Side-chain changes in a minibinder directed at a PF14277 domain protein

The surface covered by the binder is a largely helical face of a PF14277 domain protein from Oscillospiraceae, where leucine and isoleucine side chains lie among polar and charged residues. The binder is a helical miniprotein of 71 residues. All structures and effects on binding described here come from computation rather than measurement.

Target sequence: MEYDSFSEGIELGGLRTKNEIKILIGYLLSRLDTPLTREQLDEVICGEELANYFEMSQALSELADNGNVIIKENELIITDKGKKNSETLEHDIPFTVREKAFNAAVRLQTRLRRERENKIQIDRVEKGCNVTLSVVDADDEIMSVKLFVADYDQALAVKERFLEDPVRVYSNIVALLLA

Starting binder sequence: MSERERRRYAFLAEARANPDGPPGTTRLRRIARRRQIVLIERALEAEDPEALEKVDRLIDAFIDFLGEDPR

In the starting model, most contact comes from the binder's third helix, through Ala61, Phe62, Asp64, Phe65 and Leu66, while its second helix meets target Asp92 and Pro94. Each mutant is made from, and compared with, the best design so far, called the template. Changed residues always belong to the binder.

The first mutant changes glutamine 36 to tyrosine and phenylalanine 65 to tryptophan. Gln36, in the second helix, hydrogen-bonds to target Asp92, and Phe65 sits among target Lys22, Ile23, Leu63, Asn68, Asn85, Ser86 and Leu89. Predicted binding is reduced. The binder can no longer be placed reliably, perhaps because tryptophan is too large for that pocket, although either change could be responsible.

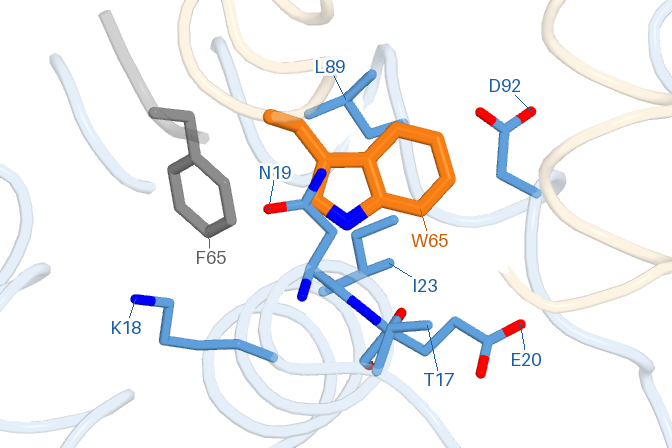
Phenylalanine 65 to tryptophan, overlaid on the template near target Ile23 and Leu89, with the old side chain gray, the new one orange and target residues blue. In every panel, a dashed line is a polar contact in that particular model; a bond that most other predictions lack is treated as absent in the text.

Changing threonine 25 to phenylalanine alters a residue in the loop between the first two helices that has no lasting contact with the target. This is expected to hurt binding. No dependable bound arrangement emerges, so there are no new contacts to explain the loss.

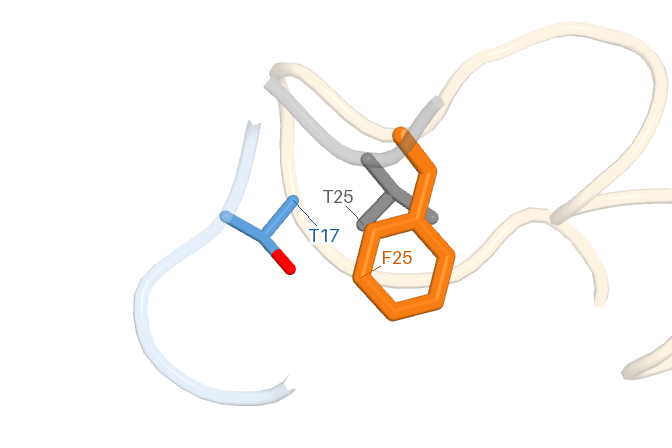
Threonine 25 to phenylalanine, overlaid on the template near target Thr17.

The next change, glutamate 14 to arginine, reverses a charge on the first helix, at a position without steady target contact. Predicted binding is essentially unchanged, and the template is retained. Arg14 finds no partner either. The binder shifts, so that its Arg29 engages target Asp92 more fully while its Leu28 and Gln36 lose their contacts, effects that may offset each other.

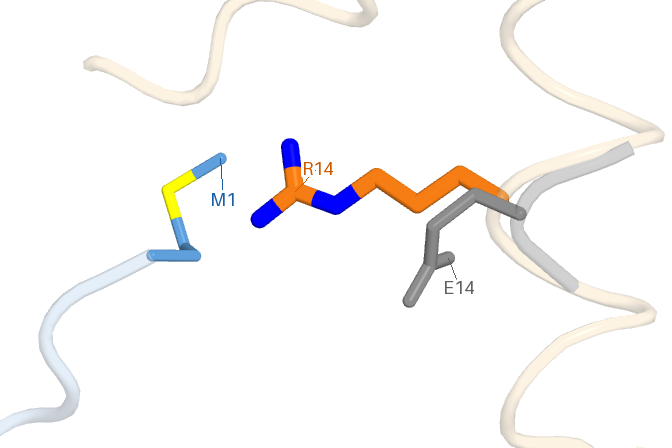
Glutamate 14 to arginine near target Met1, with the template overlaid on the mutant.

Two changes in the third helix follow, alanine 61 to glutamate and phenylalanine 65 to histidine. Ala61 rests against target Asn85, Thr88 and Leu89, beside the pocket holding Phe65. The predicted effect is negative, and the complex has no well-defined geometry. A plausible cause is that both new side chains are polar, and are costly to strip of water against a partly nonpolar surface.

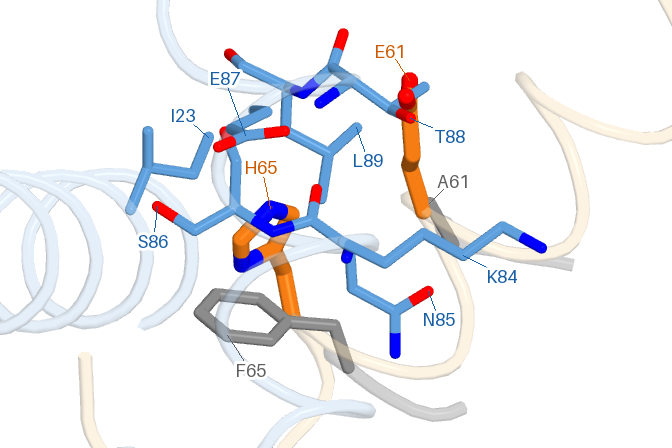
Alanine 61 to glutamate and phenylalanine 65 to histidine, overlaid on the template near target Ile23, Asn85, Thr88 and Leu89.

Another mutant combines alanine 32 to methionine, alanine 51 to leucine and glutamate 68 to valine. The alanines, in the second and third helices, have no regular partners, whereas Glu68 in the tail hydrogen-bonds to target Asn19. Predicted binding stays about level, so none is kept. In a shifted complex, Met32 lies against target His91, Asp92 and Ile93, Leu51 remains unengaged and Val68 only grazes Asn19. The added packing may just repay the lost hydrogen bond.

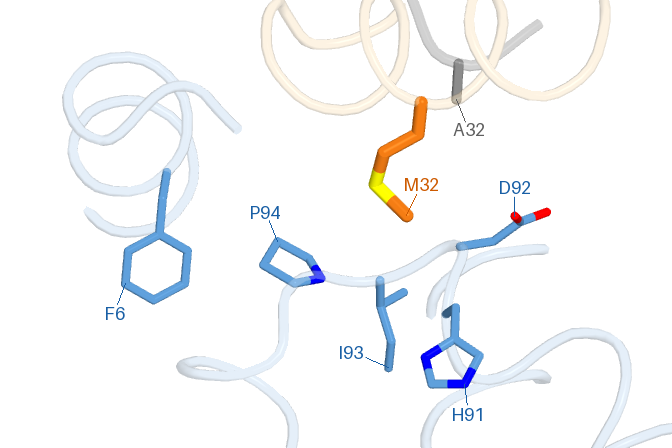
Alanine 32 to methionine, with target His91, Asp92, Ile93 and Pro94.

Arginine 35 to serine is paired with aspartate 64 to threonine. Arg35, in the second helix, makes no steady contact, while Asp64 leans on target Lys81 and hydrogen-bonds through its backbone to target Asn66 and Asn68. The pair is predicted to diminish binding and leaves the binder's position uncertain. Threonine, which branches close to the backbone, may distort the helix end that makes those bonds.

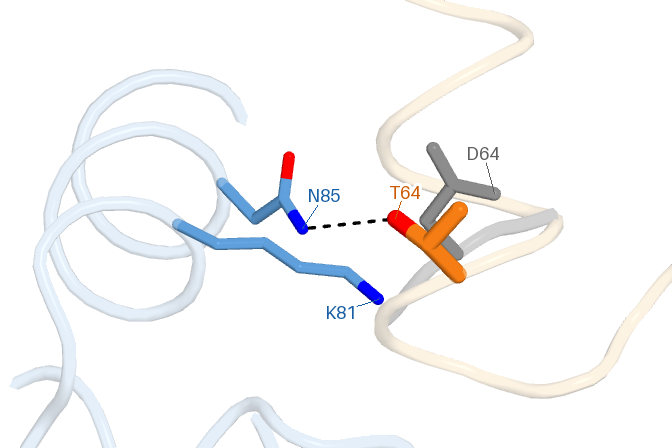
Aspartate 64 to threonine, with target Lys81 and Asn85.

Threonine 25 to phenylalanine now returns alongside arginine 29 to glutamate and isoleucine 59 to valine. Of the old residues, only Arg29 in the second helix holds the target, by a salt bridge to Asp92. Predicted binding is improved, and this mutant becomes the template. The binder shifts, laying Phe25 on target Asp92, Ile93 and Pro94. Glu29 forms a salt bridge with target Arg98, rests on target Phe95 and hydrogen-bonds to its backbone, while Val59 in the third helix has no steady contact.

Elsewhere, binder Pro22 replaces Leu28 against target Pro94, binder Phe65 reaches target Gly82, and binder Gln36 and Phe62 lose their hold on target Asp92 and Leu89, respectively. Since Phe25 alone is unfavorable, its value depends on its companions. Glu29 may set the binder where the ring can pack, though a role for Val59 cannot be excluded.

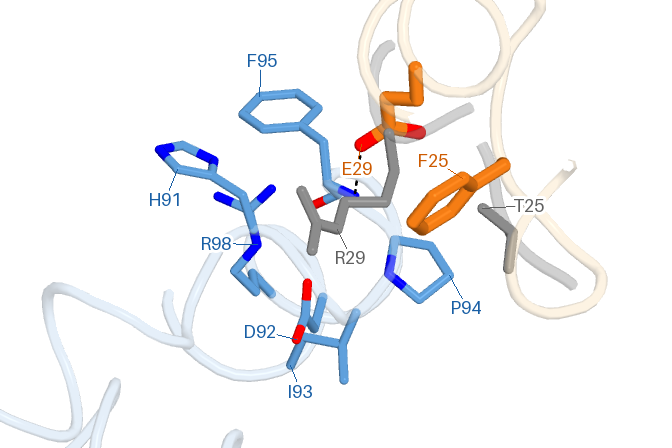
Arginine 29 to glutamate and threonine 25 to phenylalanine near target Asp92, Pro94, Phe95 and Arg98, with the earlier binder overlaid on the mutant.

A single change, phenylalanine 25 to asparagine, puts a small amide in place of the ring covering target Asp92, Ile93 and Pro94. Predicted binding is sharply reduced, with no reliable placement of the binder. In this template the ring evidently matters, probably because it offers a broad nonpolar face that asparagine lacks.

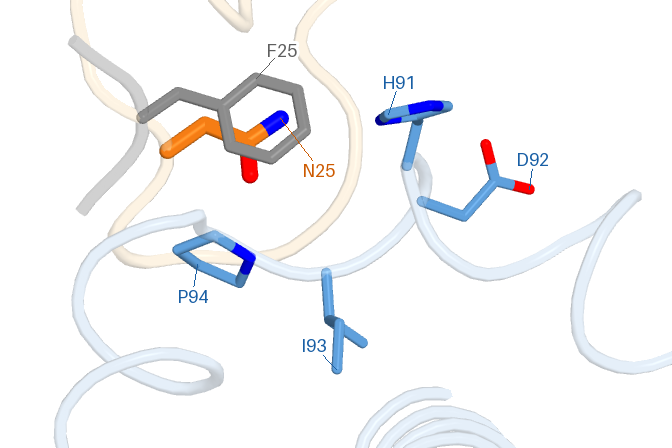
Phenylalanine 25 to asparagine, with target Asp92, Ile93 and Pro94.

The next mutant carries alanine 17 to glutamate, phenylalanine 25 to serine and glutamate 29 to arginine. Ala17, in the first helix, has no steady partner, while the other two occupy the target patch from Asp92 to Arg98. Together the changes are expected to hurt. The binder moves, Glu17 and Ser25 make no lasting contact, and Arg29 merely brushes target Asn19. Binder Phe62 regains target Leu89, but binder Pro22 leaves target Pro94. Losing the patch is the likely cost.

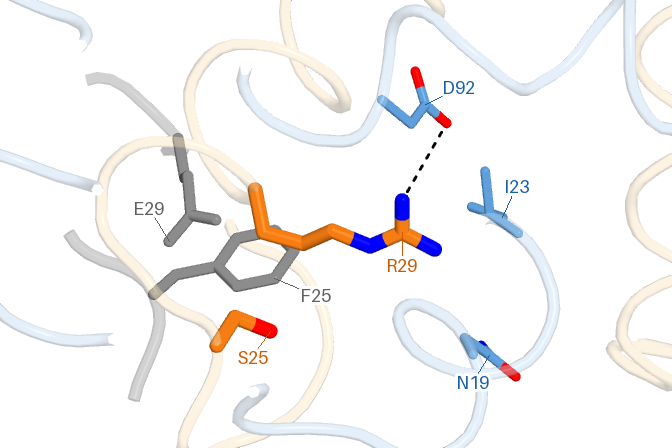
Glutamate 29 to arginine and phenylalanine 25 to serine near target Asn19, Ile23 and Asp92, with the template overlaid on the mutant.

In the third helix, phenylalanine 62 to histidine accompanies phenylalanine 65 to arginine. Phe62 only skims target Leu89, whereas Phe65 fills the pocket lined by target Leu63 and Leu89. The predicted effect is strongly negative, and no convincing complex forms. Burying a positive charge beside target Lys22 is a likely difficulty, although histidine may contribute.

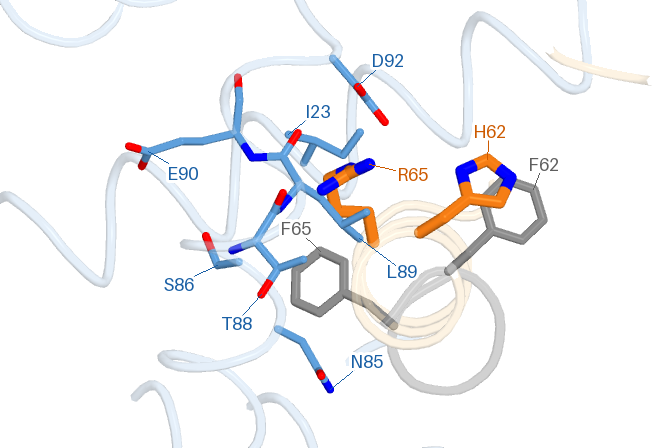
Phenylalanine 65 to arginine and phenylalanine 62 to histidine, overlaid on the template near target Ile23, Asn85 and Leu89.

Changing phenylalanine 25 to threonine and alanine 61 to isoleucine involves both contact regions, the first around target Pro94 and the second at target Asn85, Thr88 and Leu89. This is predicted to diminish binding greatly. The binder's placement is unresolved. Loss of the ring could suffice, as with asparagine, so little can be concluded about Ile61.

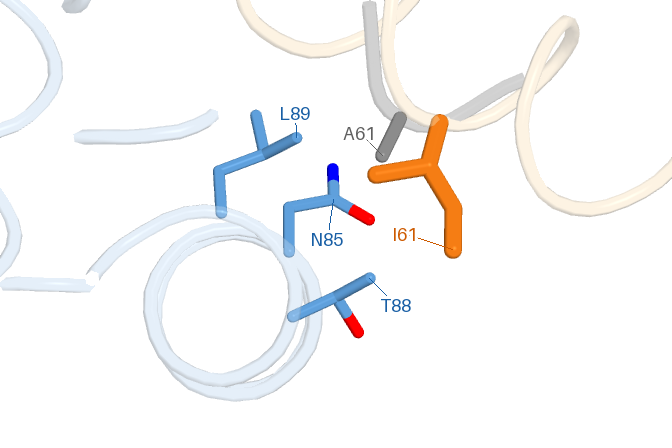
Alanine 61 to isoleucine, with target Asn85, Thr88 and Leu89.

Arginine 57 to lysine and phenylalanine 65 to tyrosine both fall in the third helix, where Arg57 lightly touches target Thr88 and Phe65 occupies its pocket. Predicted binding is much reduced, and the model settles on no clear arrangement. Although the changes are not separated, the pocket may lack room or a hydrogen-bond partner for even one added hydroxyl.

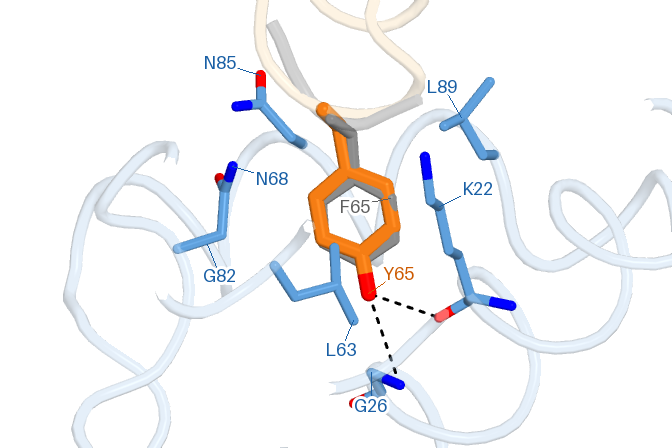
Phenylalanine 65 to tyrosine, with target Lys22, Gly26, Leu63, Gly82 and Leu89.

The following mutant changes phenylalanine 65 to glycine and leucine 66 to histidine. Next to the Phe65 pocket, Leu66 lies against target Asn19, Lys22, Ile23 and Leu89, and its backbone hydrogen-bonds to Lys22. These changes are expected to hurt severely. No trustworthy bound position remains, presumably because glycine empties the pocket and histidine makes the adjoining contact more polar.

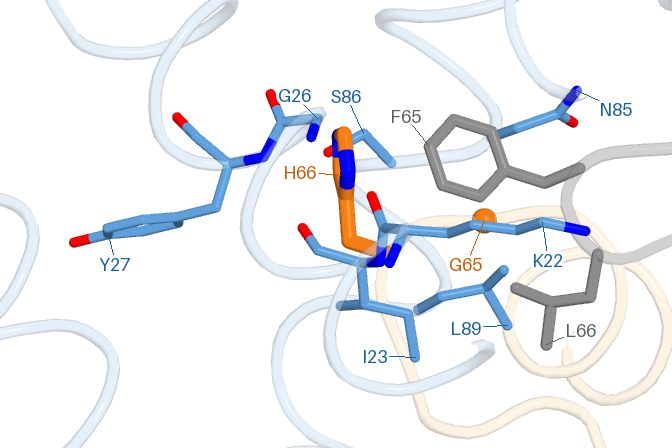
Phenylalanine 65 to glycine and leucine 66 to histidine, overlaid on the template near target Lys22, Ile23 and Leu89.

Valine 55 to isoleucine adds one carbon to a third-helix residue with no steady target contact. The change is predicted to boost binding and is carried into the template. Ile55 does not engage the target either, so the contacts offer no explanation. Better packing within the binder is one possibility.

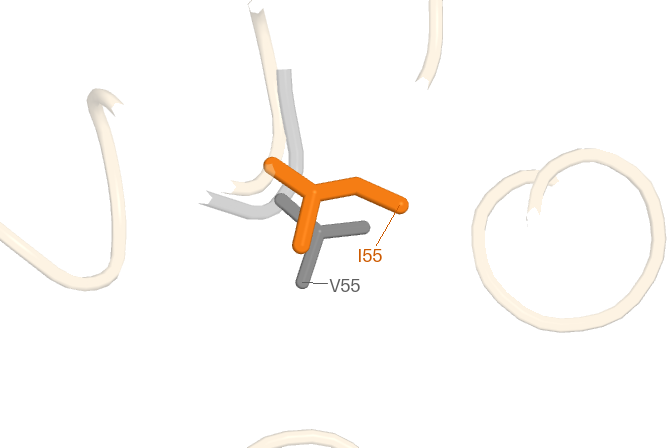
Valine 55 to isoleucine, with no target residue near enough to be shown.

Alanine 15 to leucine is then combined with phenylalanine 62 to valine. Ala15, in the first helix, has no regular partner, and in the current template Phe62 rests on target Leu89. The predicted effect is positive, and both changes are kept. Leu15 makes no steady contact and Val62 scarcely reaches Leu89, but binder Leu58 now settles against target Thr88. The smaller valine may let the helix seat differently, or Leu15 may support the fold.

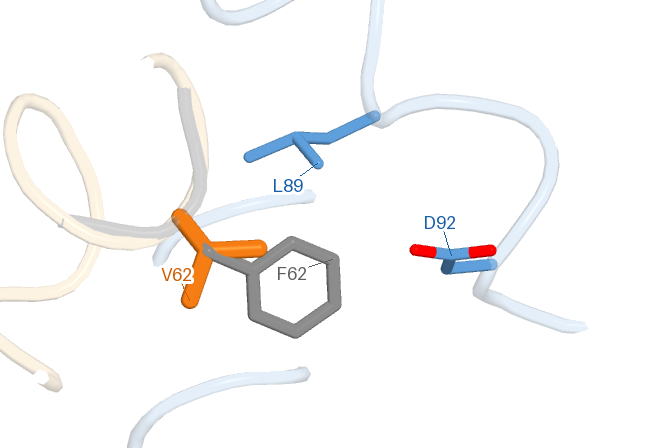
Phenylalanine 62 to valine, with target Leu89 and Asp92.

A further mutant brings together aspartate 20 to glutamate, glutamate 29 to arginine and alanine 61 to isoleucine. Asp20 is a loop residue without lasting contact, Glu29 engages target Pro94, Phe95 and Arg98, and Ala61 meets target Asn85, Thr88 and Leu89. Predicted binding is greatly reduced. Glu20 stays unengaged, and Arg29 turns to target Asp92 and the backbone of target His91. Ile61 keeps alanine's partners, but binder Leu58 loses Thr88. Arginine's new bonds may be a poor substitute for glutamate's, and the bulkier isoleucine may hold the helix away.

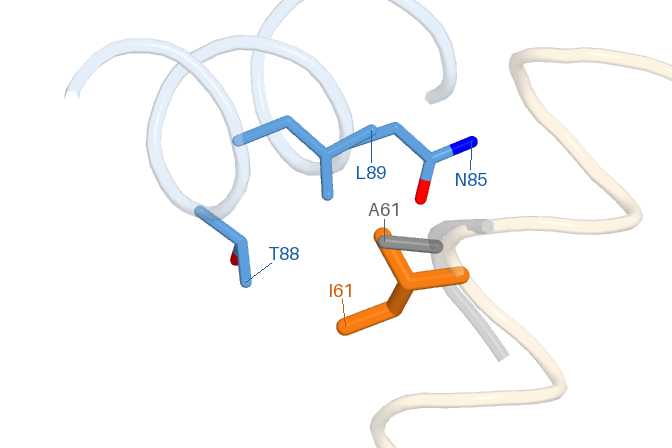
Alanine 61 to isoleucine in this mutant, beside target Asn85, Thr88 and Leu89.

Glutamate 29 to tryptophan and arginine 57 to tyrosine put aromatic rings in place of the partner of target Arg98 and a residue that grazes target Thr88. The predicted effect is markedly negative, and the binder cannot be positioned with confidence. Tryptophan can neither form the salt bridge nor accept a backbone hydrogen bond as glutamate can, which may account for the loss, although Tyr57 could share in it.

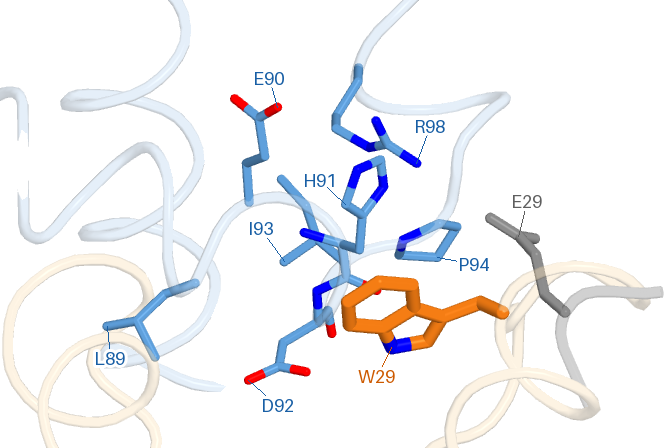
Glutamate 29 to tryptophan, overlaid on the template near target Asp92, Pro94 and Arg98.

The best design overall therefore carries alanine 15 to leucine, threonine 25 to phenylalanine, arginine 29 to glutamate, valine 55 to isoleucine, isoleucine 59 to valine and phenylalanine 62 to valine. Its predicted binding is greatly improved over the start. Its interface is modelled with confidence and also includes binder Pro23 against target Tyr3 and Arg16, and a salt bridge from binder Arg33 to target Asp92.

Final binder sequence: MSERERRRYAFLAELRANPDGPPGFTRLERIARRRQIVLIERALEAEDPEALEKIDRLVDAVIDFLGEDPR

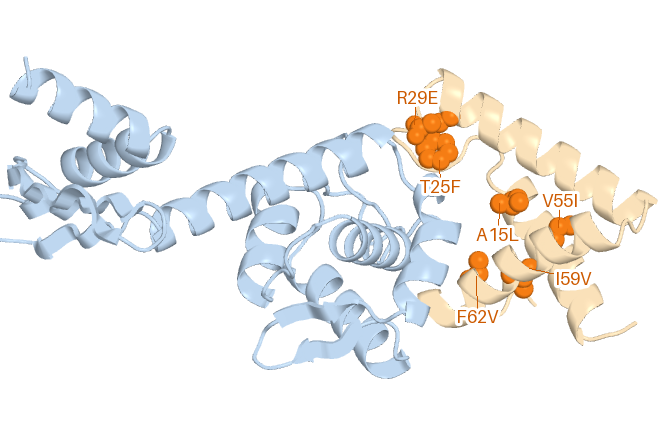
The final complex, with the target pale blue, the binder pale orange and side chains that differ from the start as orange spheres.

The predictions favor a binder that holds two regions of this target. At the first, binder Phe65 fills the pocket between target Lys22, Leu63 and Leu89, flanked by a small Ala61, a nonpolar Leu66 and backbone hydrogen bonds from the helix end around Asp64. At the second, they favor an aromatic ring at binder position 25 over target Pro94, together with a glutamate at 29 that reaches target Arg98 and the Phe95 backbone. Valine suffices at binder position 62, and isoleucine is preferred to valine at 55, outside the interface.

The same predictions argue against introducing Phe25 alone, or exchanging it for a small polar residue once it is seated. They also disfavor every mutant that replaces Phe65, enlarges Ala61 or removes Glu29, although each of these includes other changes, so the preference at each position remains an inference.